The target is a DinB-like domain-containing protein from Cytophagales.

Target sequence: MEETQTAQLFFQEEVPDLLKCLRADQKPLWGFMTPQHMVEHLIVIFKMSIGRINLPVVSKEEDFPRLKAYLMKDSPMRRSVPAPNGKNELQPLRSANLEEAKEKLLKEIEVFLAFMKDNPDRELNHPYGGPMKPSEWILFHRKHFKHHFIQFGLIPDYES

Starting minibinder sequence: QSIEELKKKTTDELVDIWRDETYEDDFDGEAGEVLEERMKTMTEEEYADLVKKLIDIVFGGLNQ

The predicted pose of the binder on its target:
């Protein structure tokens, strides 16, 4: 509960200001994403946590406790890991520019926070972690945002 | 756009609509519903291809 509240504050109070610091020409510290590819990637993942589609689970149920614990822990994600399909290809950009993508991301965050408030027990599948409630999804989203915000120098690394 | 119009689109078109970053939020949810219904009746090959595509879209950049 308190960790969930801390994550809510991160999205409500920190993320909007951090996004303002992200420039369109900024280079990542690792990987191949442009700033706009990164923002659009974050948008897509929110769609799973608000029921835009409920994906099948691809991991084994016996692994859910271990995988979920990793996904929810406020700690570094592994970096420069190849995509699941073995290719390091970027998805086509969907927004006209970075600022439009930022507006859409902030909108999806608002939708998710409202969804969490209104549907606290609704489980939606994380393909690896299995069924997750909004209070679990928000911890994963925070871990994922920190990974990419560190990638673009918006926040300091865990080790710094 | 109605559910009936969405049901006429290809699976690839539905995925593009679902991931579309517009302010028309019920449209992407409706595309997701049509995709979920198709997943119930797809061939095994079609299902595997779609799941792989969706996982790549969502997780292809997760650790990059």
């Amino acid at each position: 509960m308190e960790e969930t509240q801390t994550a809510q504050l991160f999205f409500q109070e920190e993320v909007p200001d951090l996004l303002k610091c992200l420039r369109a020409d900024q280079k990542p510290l690792w990987g191949f994403m442009t700033p706009q590819h990164m923002v659009e990637h974050l948008i897509v993942i929110f769609k799973m946590s608000i029921g835009r589609i409920n994906l099948p689970v691809v991991s084994k149920e016996e692994d859910f406790p271990r995988l979920k614990a990793y996904l929810m822990k406020d700690s570094p994600m592994r970096r420069s890991v190849p995509a699941p399909n073995g290719k390091n290809e970027l998805q086509p950009l969907r927004s006209a520019n970075l600022e439009e993508a930022k507006e859409k991301l902030l909108k999806e965050i608002e939708v998710f926070l409202a969804f969490m408030k209104d549907n606290p027990d609704r489980e939606l599948n994380h393909p690896y972690g299995g069924p997750m409630k909004p209070s679990e999804w928000i911890l994963f989203h925070r871990k994922h945002f920190k990974h990419h915000f560190i990638q673009f120098g918006l926040i300091p690394d865990y080790e710094s | 756009q109605s559910i009936e119009e969405l049901k006429k689109k290809t699976t690839d078109e539905l995925v593009d609509i679902w991931r579309d970053e517009t302010y028309e939020d019920d449209f992407d949810g409706e595309a997701g519903e049509v995709l979920e219904e198709r997943m119930k009746t797809m061939t095994e090959e079609e299902y595997a291809d779609l799941v792989k595509k969706l996982i790549d879209i969502v997780f292809g950049g997760l650790n990059q």

All structures and binding changes here are a computer model's predictions, not measurements.

The first candidate is N63D, at a binder asparagine that touches the target's R78, S80 and V81. The swap is predicted to be harmless but no gain, so the starting design remains the parent sequence, the best so far on which each candidate is built. The aspartate makes only a backbone hydrogen bond with target V81, suggesting that the asparagine's other contacts matter little.

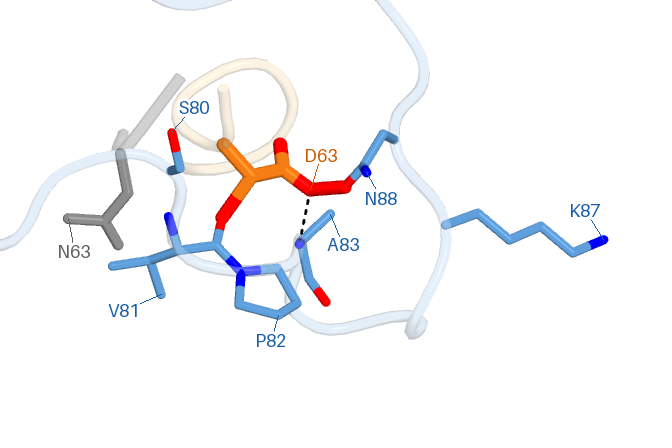
N63D near target S80, V81 and P82, with the old side chain overlaid in gray, the new one in orange and target residues in blue. Dashes in these pictures mark polar contacts in a single prediction; the description keeps to bonds found in a majority of the models.

R19K+G29W changes an arginine in the binder's second helix, lying against target Q91 and R94, and a loop glycine that grazes target R52. The pair is predicted to be harmful and is dropped. The model cannot place this binder reliably, so there are no new contacts to explain the loss.

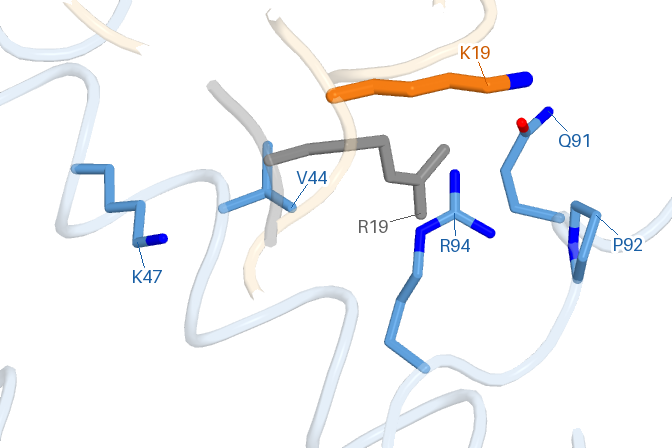
R19K beside target Q91, P92 and R94.

R19Y+G61Q replaces the same arginine, whose positive charge sits near that of target R94, and a fourth-helix glycine whose backbone bonds to target H148. This combination is predicted to be helpful and becomes the parent sequence. The tyrosine rests against target V44, Q91 and R94, while the glutamine reaches target M33, H41 and L90. Less charge repulsion and more buried surface may both contribute, though this candidate cannot separate the swaps.

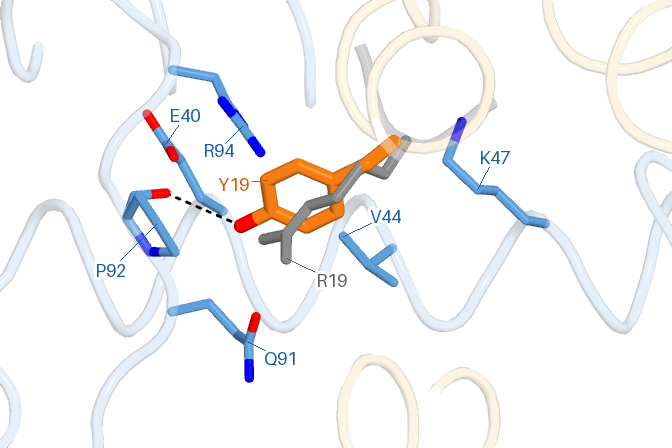
R19Y among target V44, Q91, P92 and R94.

Next, Y23D+N63L replaces a second-helix tyrosine that currently has no stable contact, and the asparagine beside target R78, S80 and V81. Together they are predicted to be helpful, and both are kept. The binder shifts on the target, with the aspartate forming a salt bridge to target K104 and the leucine leaning on target V81. The gain could come from either contact or from the new seating.

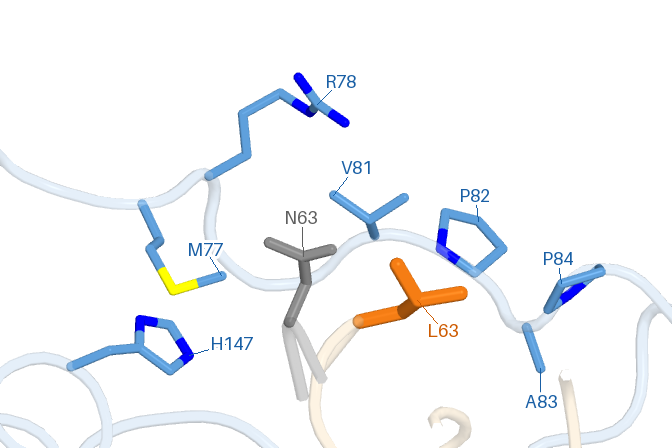
N63L near target R78, V81 and P82.

In T22I+L62R, the outgoing second-helix threonine touches target R52 and I53, and the outgoing fourth-helix leucine touches target M77 and H144. The model predicts a helpful change, and both swaps join the parent sequence. Isoleucine keeps the backbone bonds to target K47 and R52 and extends its packing to target V44, K47 and R94. The arginine lies against target H144, its backbone bonding to H147. Lysine and arginine have long hydrocarbon stems, which may explain how a greasy isoleucine fits among charged neighbors.

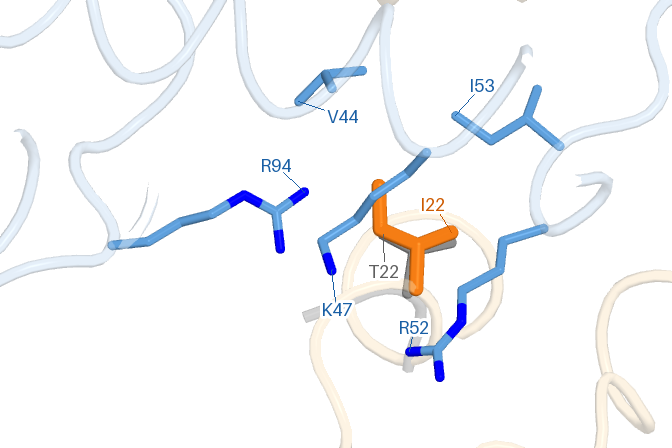
T22I among target V44, K47, R52, I53 and R94.

E36D+Q61M shortens a third-helix glutamate that brushes target N54 and replaces the glutamine against target M33, L90 and Q91. The predicted effect is neutral, and the parent sequence stands. Neither new residue holds a lasting contact, which suggests that the glutamine's packing is dispensable.

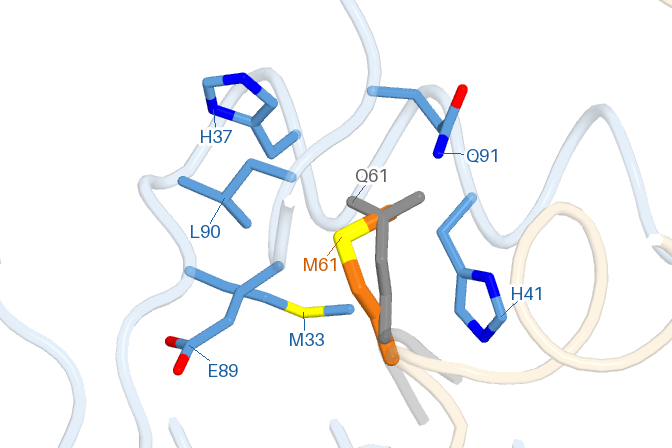
Q61M near target M33, H41, L90 and Q91.

I22E puts a glutamate where the binder's isoleucine meets target V44, K47, R52, I53 and R94. It is predicted to be very harmful and is discarded. No reliable bound arrangement emerges. Despite the positive charges nearby, burying a carboxylate against valine and isoleucine probably costs more than salt bridges could repay.

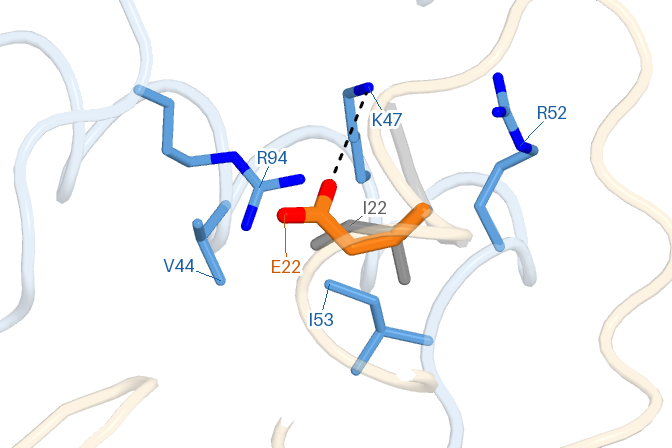
I22E with target V44, K47, R52, I53 and R94.

W18L+L63Y alters the binder's tryptophan on target I53 and L55 and its leucine on target V81. The prediction is that these swaps are harmful, so neither stays. The new leucine only skims target R52, and the tyrosine finds no regular partner. Losing the broad ring over a hydrophobic patch is a plausible cause, although neither swap is tested alone.

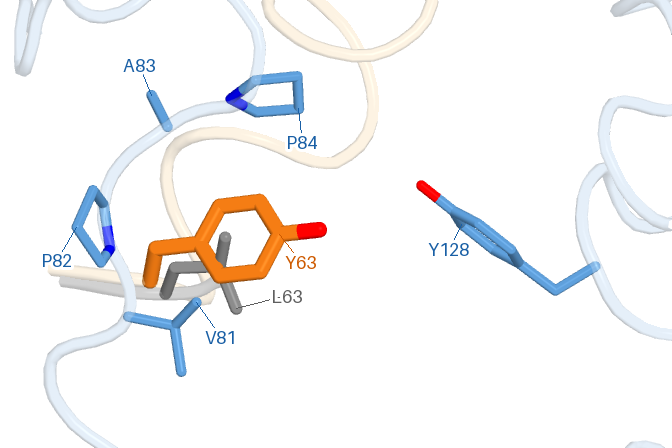
L63Y near target V81, P84 and Y128.

F27M exchanges a loop phenylalanine that lies against target R52. This single swap is predicted to be severely harmful and is rejected. Methionine hardly reaches that arginine, while binder W18 loses target I53, and binder Y19 and I22 lose target V44. The damage may therefore involve a loosening of the neighboring helix.

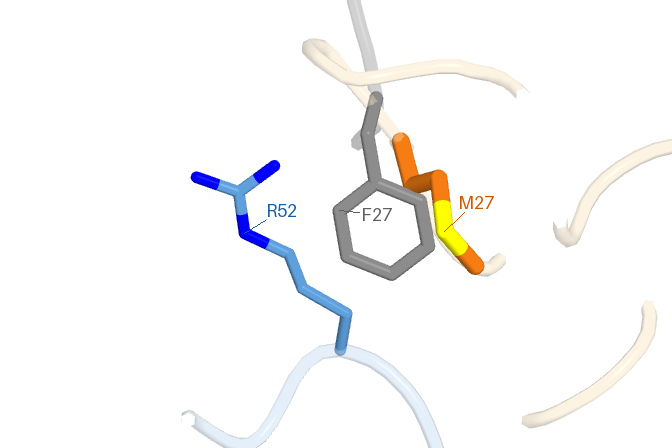
F27M beside target R52.

D23Y restores the starting tyrosine, giving up an aspartate now salt-bridged to target K47 and R94. The reversal is predicted to be helpful and is carried forward. The ring packs against target E40, I43, R94 and K104, and the residue hydrogen-bonds to target S95. Tyrosine had no stable contact when it was removed, so the intervening swaps and the binder's shift have probably given it a better seat.

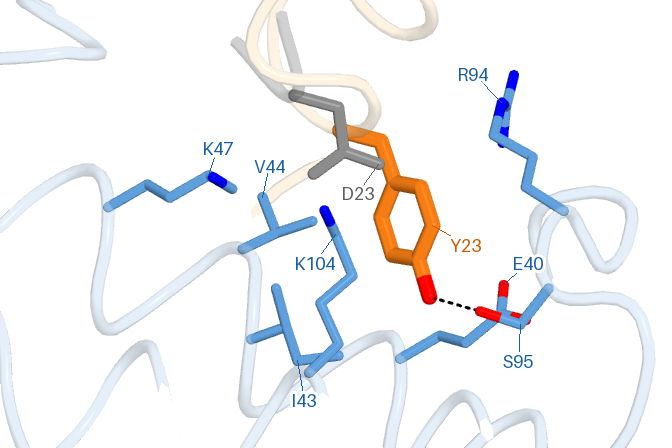
D23Y among target E40, I43, R94, S95 and K104.

D25W+V58Y enlarges two binder residues: a loop aspartate salt-bridged to target K47 and K104, and a fourth-helix valine against target M48, I53 and L55. The result is predicted to be very harmful, leaving the parent sequence in place. Tryptophan makes no sustained contact, and tyrosine trades target M48 for V44. Lost charge pairing, crowding by the tyrosine, or both could be responsible.

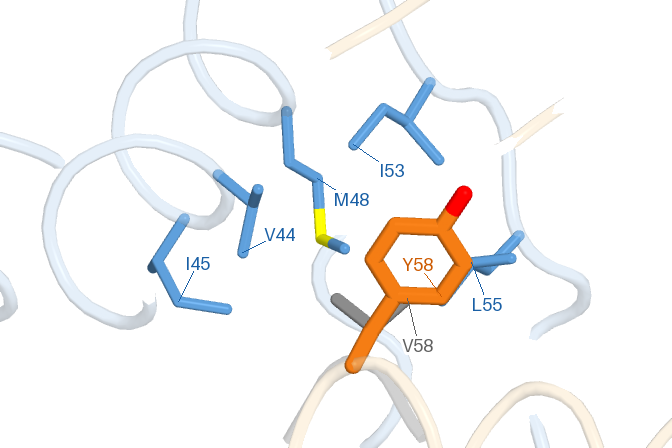
Binder V58Y among target V44, M48, I53 and L55.

V58I+L63K changes that same valine, along with the leucine touching target R78 and S80. These swaps are predicted to be harmless, without earning a place in the parent sequence. Isoleucine sits against target V44, M48 and L55, and lysine moves to target Y128. The hydrophobic patch seems able to accommodate one extra carbon.

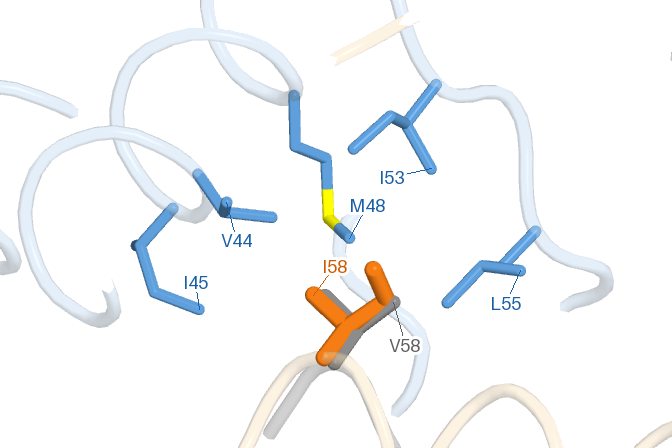
Binder V58I among target V44, M48, I53 and L55.

With D25Y+I57Q, the binder gives up the aspartate paired with target K47 and K104 and an isoleucine against target Q91. A strongly harmful effect is predicted, and both swaps are dropped. The glutamine still touches target Q91 and adds a hydrogen bond, but the tyrosine has no steady partner. Both candidates that remove binder D25 also lose the contact between binder F27 and target R52, so the aspartate may help position its loop, though each carries a second swap.

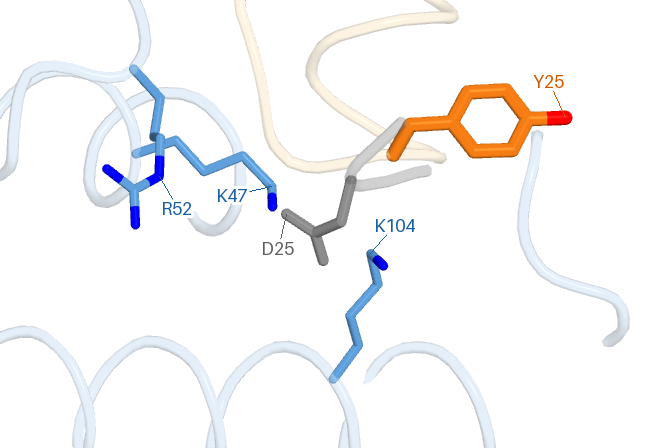
D25Y near target K47, R52 and K104.

Y19R returns the starting arginine in place of the tyrosine lying across target V44, Q91 and R94. It is predicted to be harmful, so tyrosine stays. Arginine packs against target Q91 and P92 instead, and binder D20 loses its salt bridge to target R94. This isolates a preference at binder position 19, probably for a neutral ring over another positive charge beside target R94.

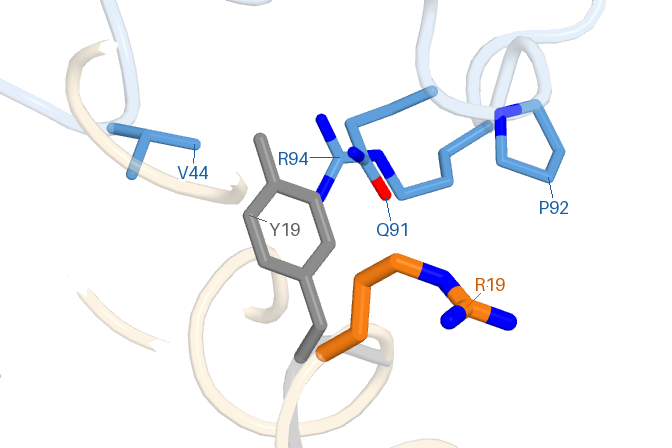
Y19R beside target V44, Q91, P92 and R94.

F27E+I55T makes two binder residues polar: the phenylalanine on target R52, and a fourth-helix isoleucine on the target's V58, P127 and Y128. The pair is predicted to be harmless but is not adopted. Glutamate holds no contact, and threonine keeps only target Y128. Losing the ring's contact with target R52 therefore cannot by itself explain the F27M result, and the contacts leave the difference unresolved.

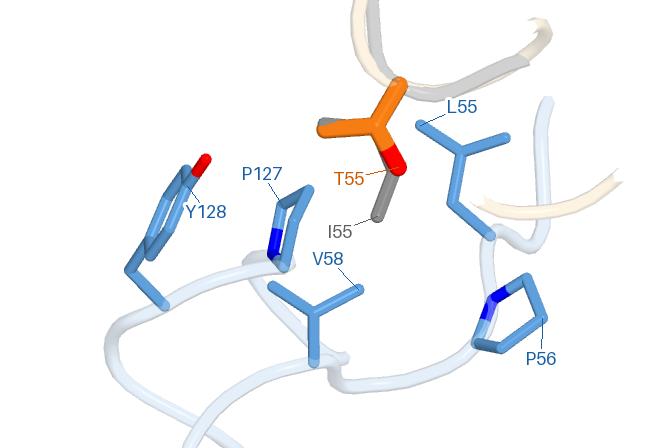
Binder I55T near the target's V58, P127 and Y128.

Y47I+I55V trims a binder tyrosine that just reaches target P56, together with the same isoleucine. Predicted binding is essentially unchanged, and the parent sequence is retained. The new isoleucine has no consistent contact, while valine keeps target P127 and Y128. This stretch of the fourth helix appears to tolerate smaller side chains.

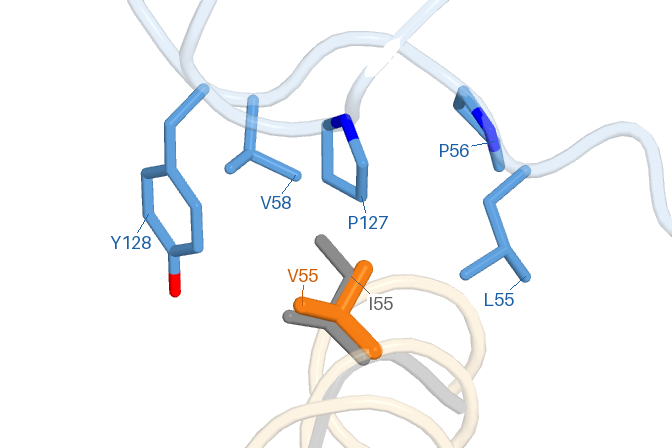
Binder I55V near target P56, P127 and Y128.

Y19R+I57A replaces the tyrosine on target V44, Q91 and R94 and the isoleucine on target Q91. The candidate is predicted to be harmful and is set aside. Arginine touches target V44 and Q91 but does not pack against R94, and alanine scarcely reaches target Q91. Since Y19R was unfavorable alone, it may account for the loss without any cost from the alanine.

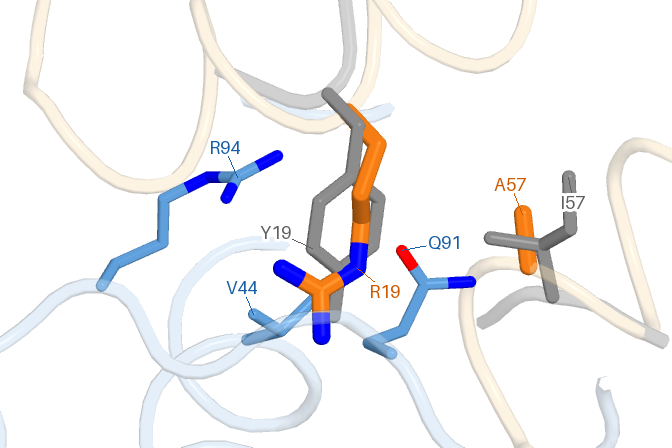
Y19R+I57A with target V44, Q91 and R94.

I22W+F27Y enlarges the isoleucine against target K47, R52 and I53 and adds a hydroxyl to the ring on target R52. The model predicts this to be very harmful, and neither swap is kept. Tyrosine retains the ring's contact, while tryptophan settles on target V44 and I53, and binder W18 loses its hold on target I53. The added bulk may displace its neighbor, though a cost from F27Y cannot be excluded.

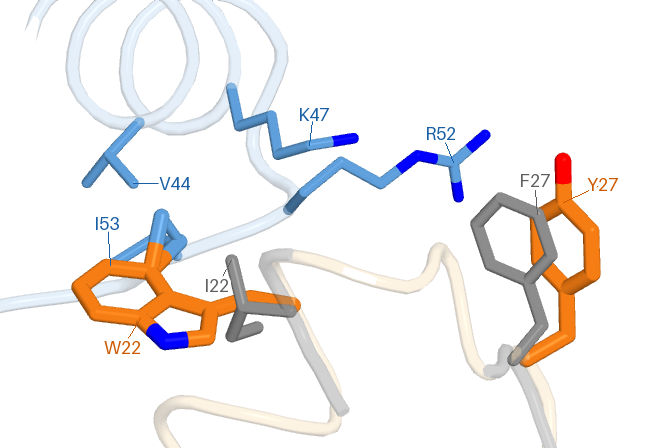
I22W+F27Y with target V44, K47, R52 and I53.

The best design overall is the parent sequence left by D23Y: QSIEELKKKTTDELVDIWYDEIYEDDFDGEAGEVLEERMKTMTEEEYADLVKKLIDIVFGQRLQ

It carries R19Y+T22I+G61Q+L62R+N63L, with position 23 back at its original tyrosine. Its interface is confidently modelled, and it is predicted to bind far better than the starting design.

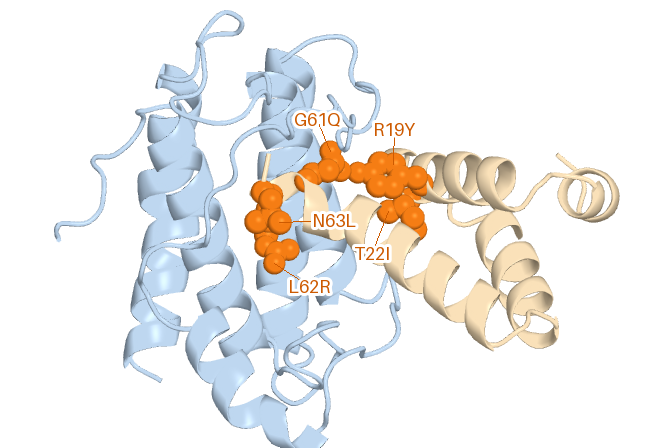
The final complex, with the target in pale blue, the binder in pale orange and side chains that differ from the start as orange spheres.

The predictions favor a binder whose second helix lays uncharged side chains across the target's V44, I53 and surrounding lysines and arginines. That means tyrosine at binder positions 19 and 23, flanking target R94, isoleucine at 22, and probably tryptophan at 18. In the following loop, they favor an aspartate at 25 to pair with target K47 and K104. Phenylalanine is a sound choice at binder position 27, where methionine is costly although glutamate is tolerated in one pair.

On the fourth helix, the predictions favor valine or isoleucine at binder position 58, against target M48 and L55. Binder F59 packs widely beside it but is never varied, while binder positions 47, 55, 61 and 63 accept some substitution. R62 arrives with a second swap, so its own worth is unknown. For predicted binding, the binder should avoid a positive charge at 19 and a negative one at 22 and, on the evidence of paired swaps, large aromatic rings at 22, 25 and 58.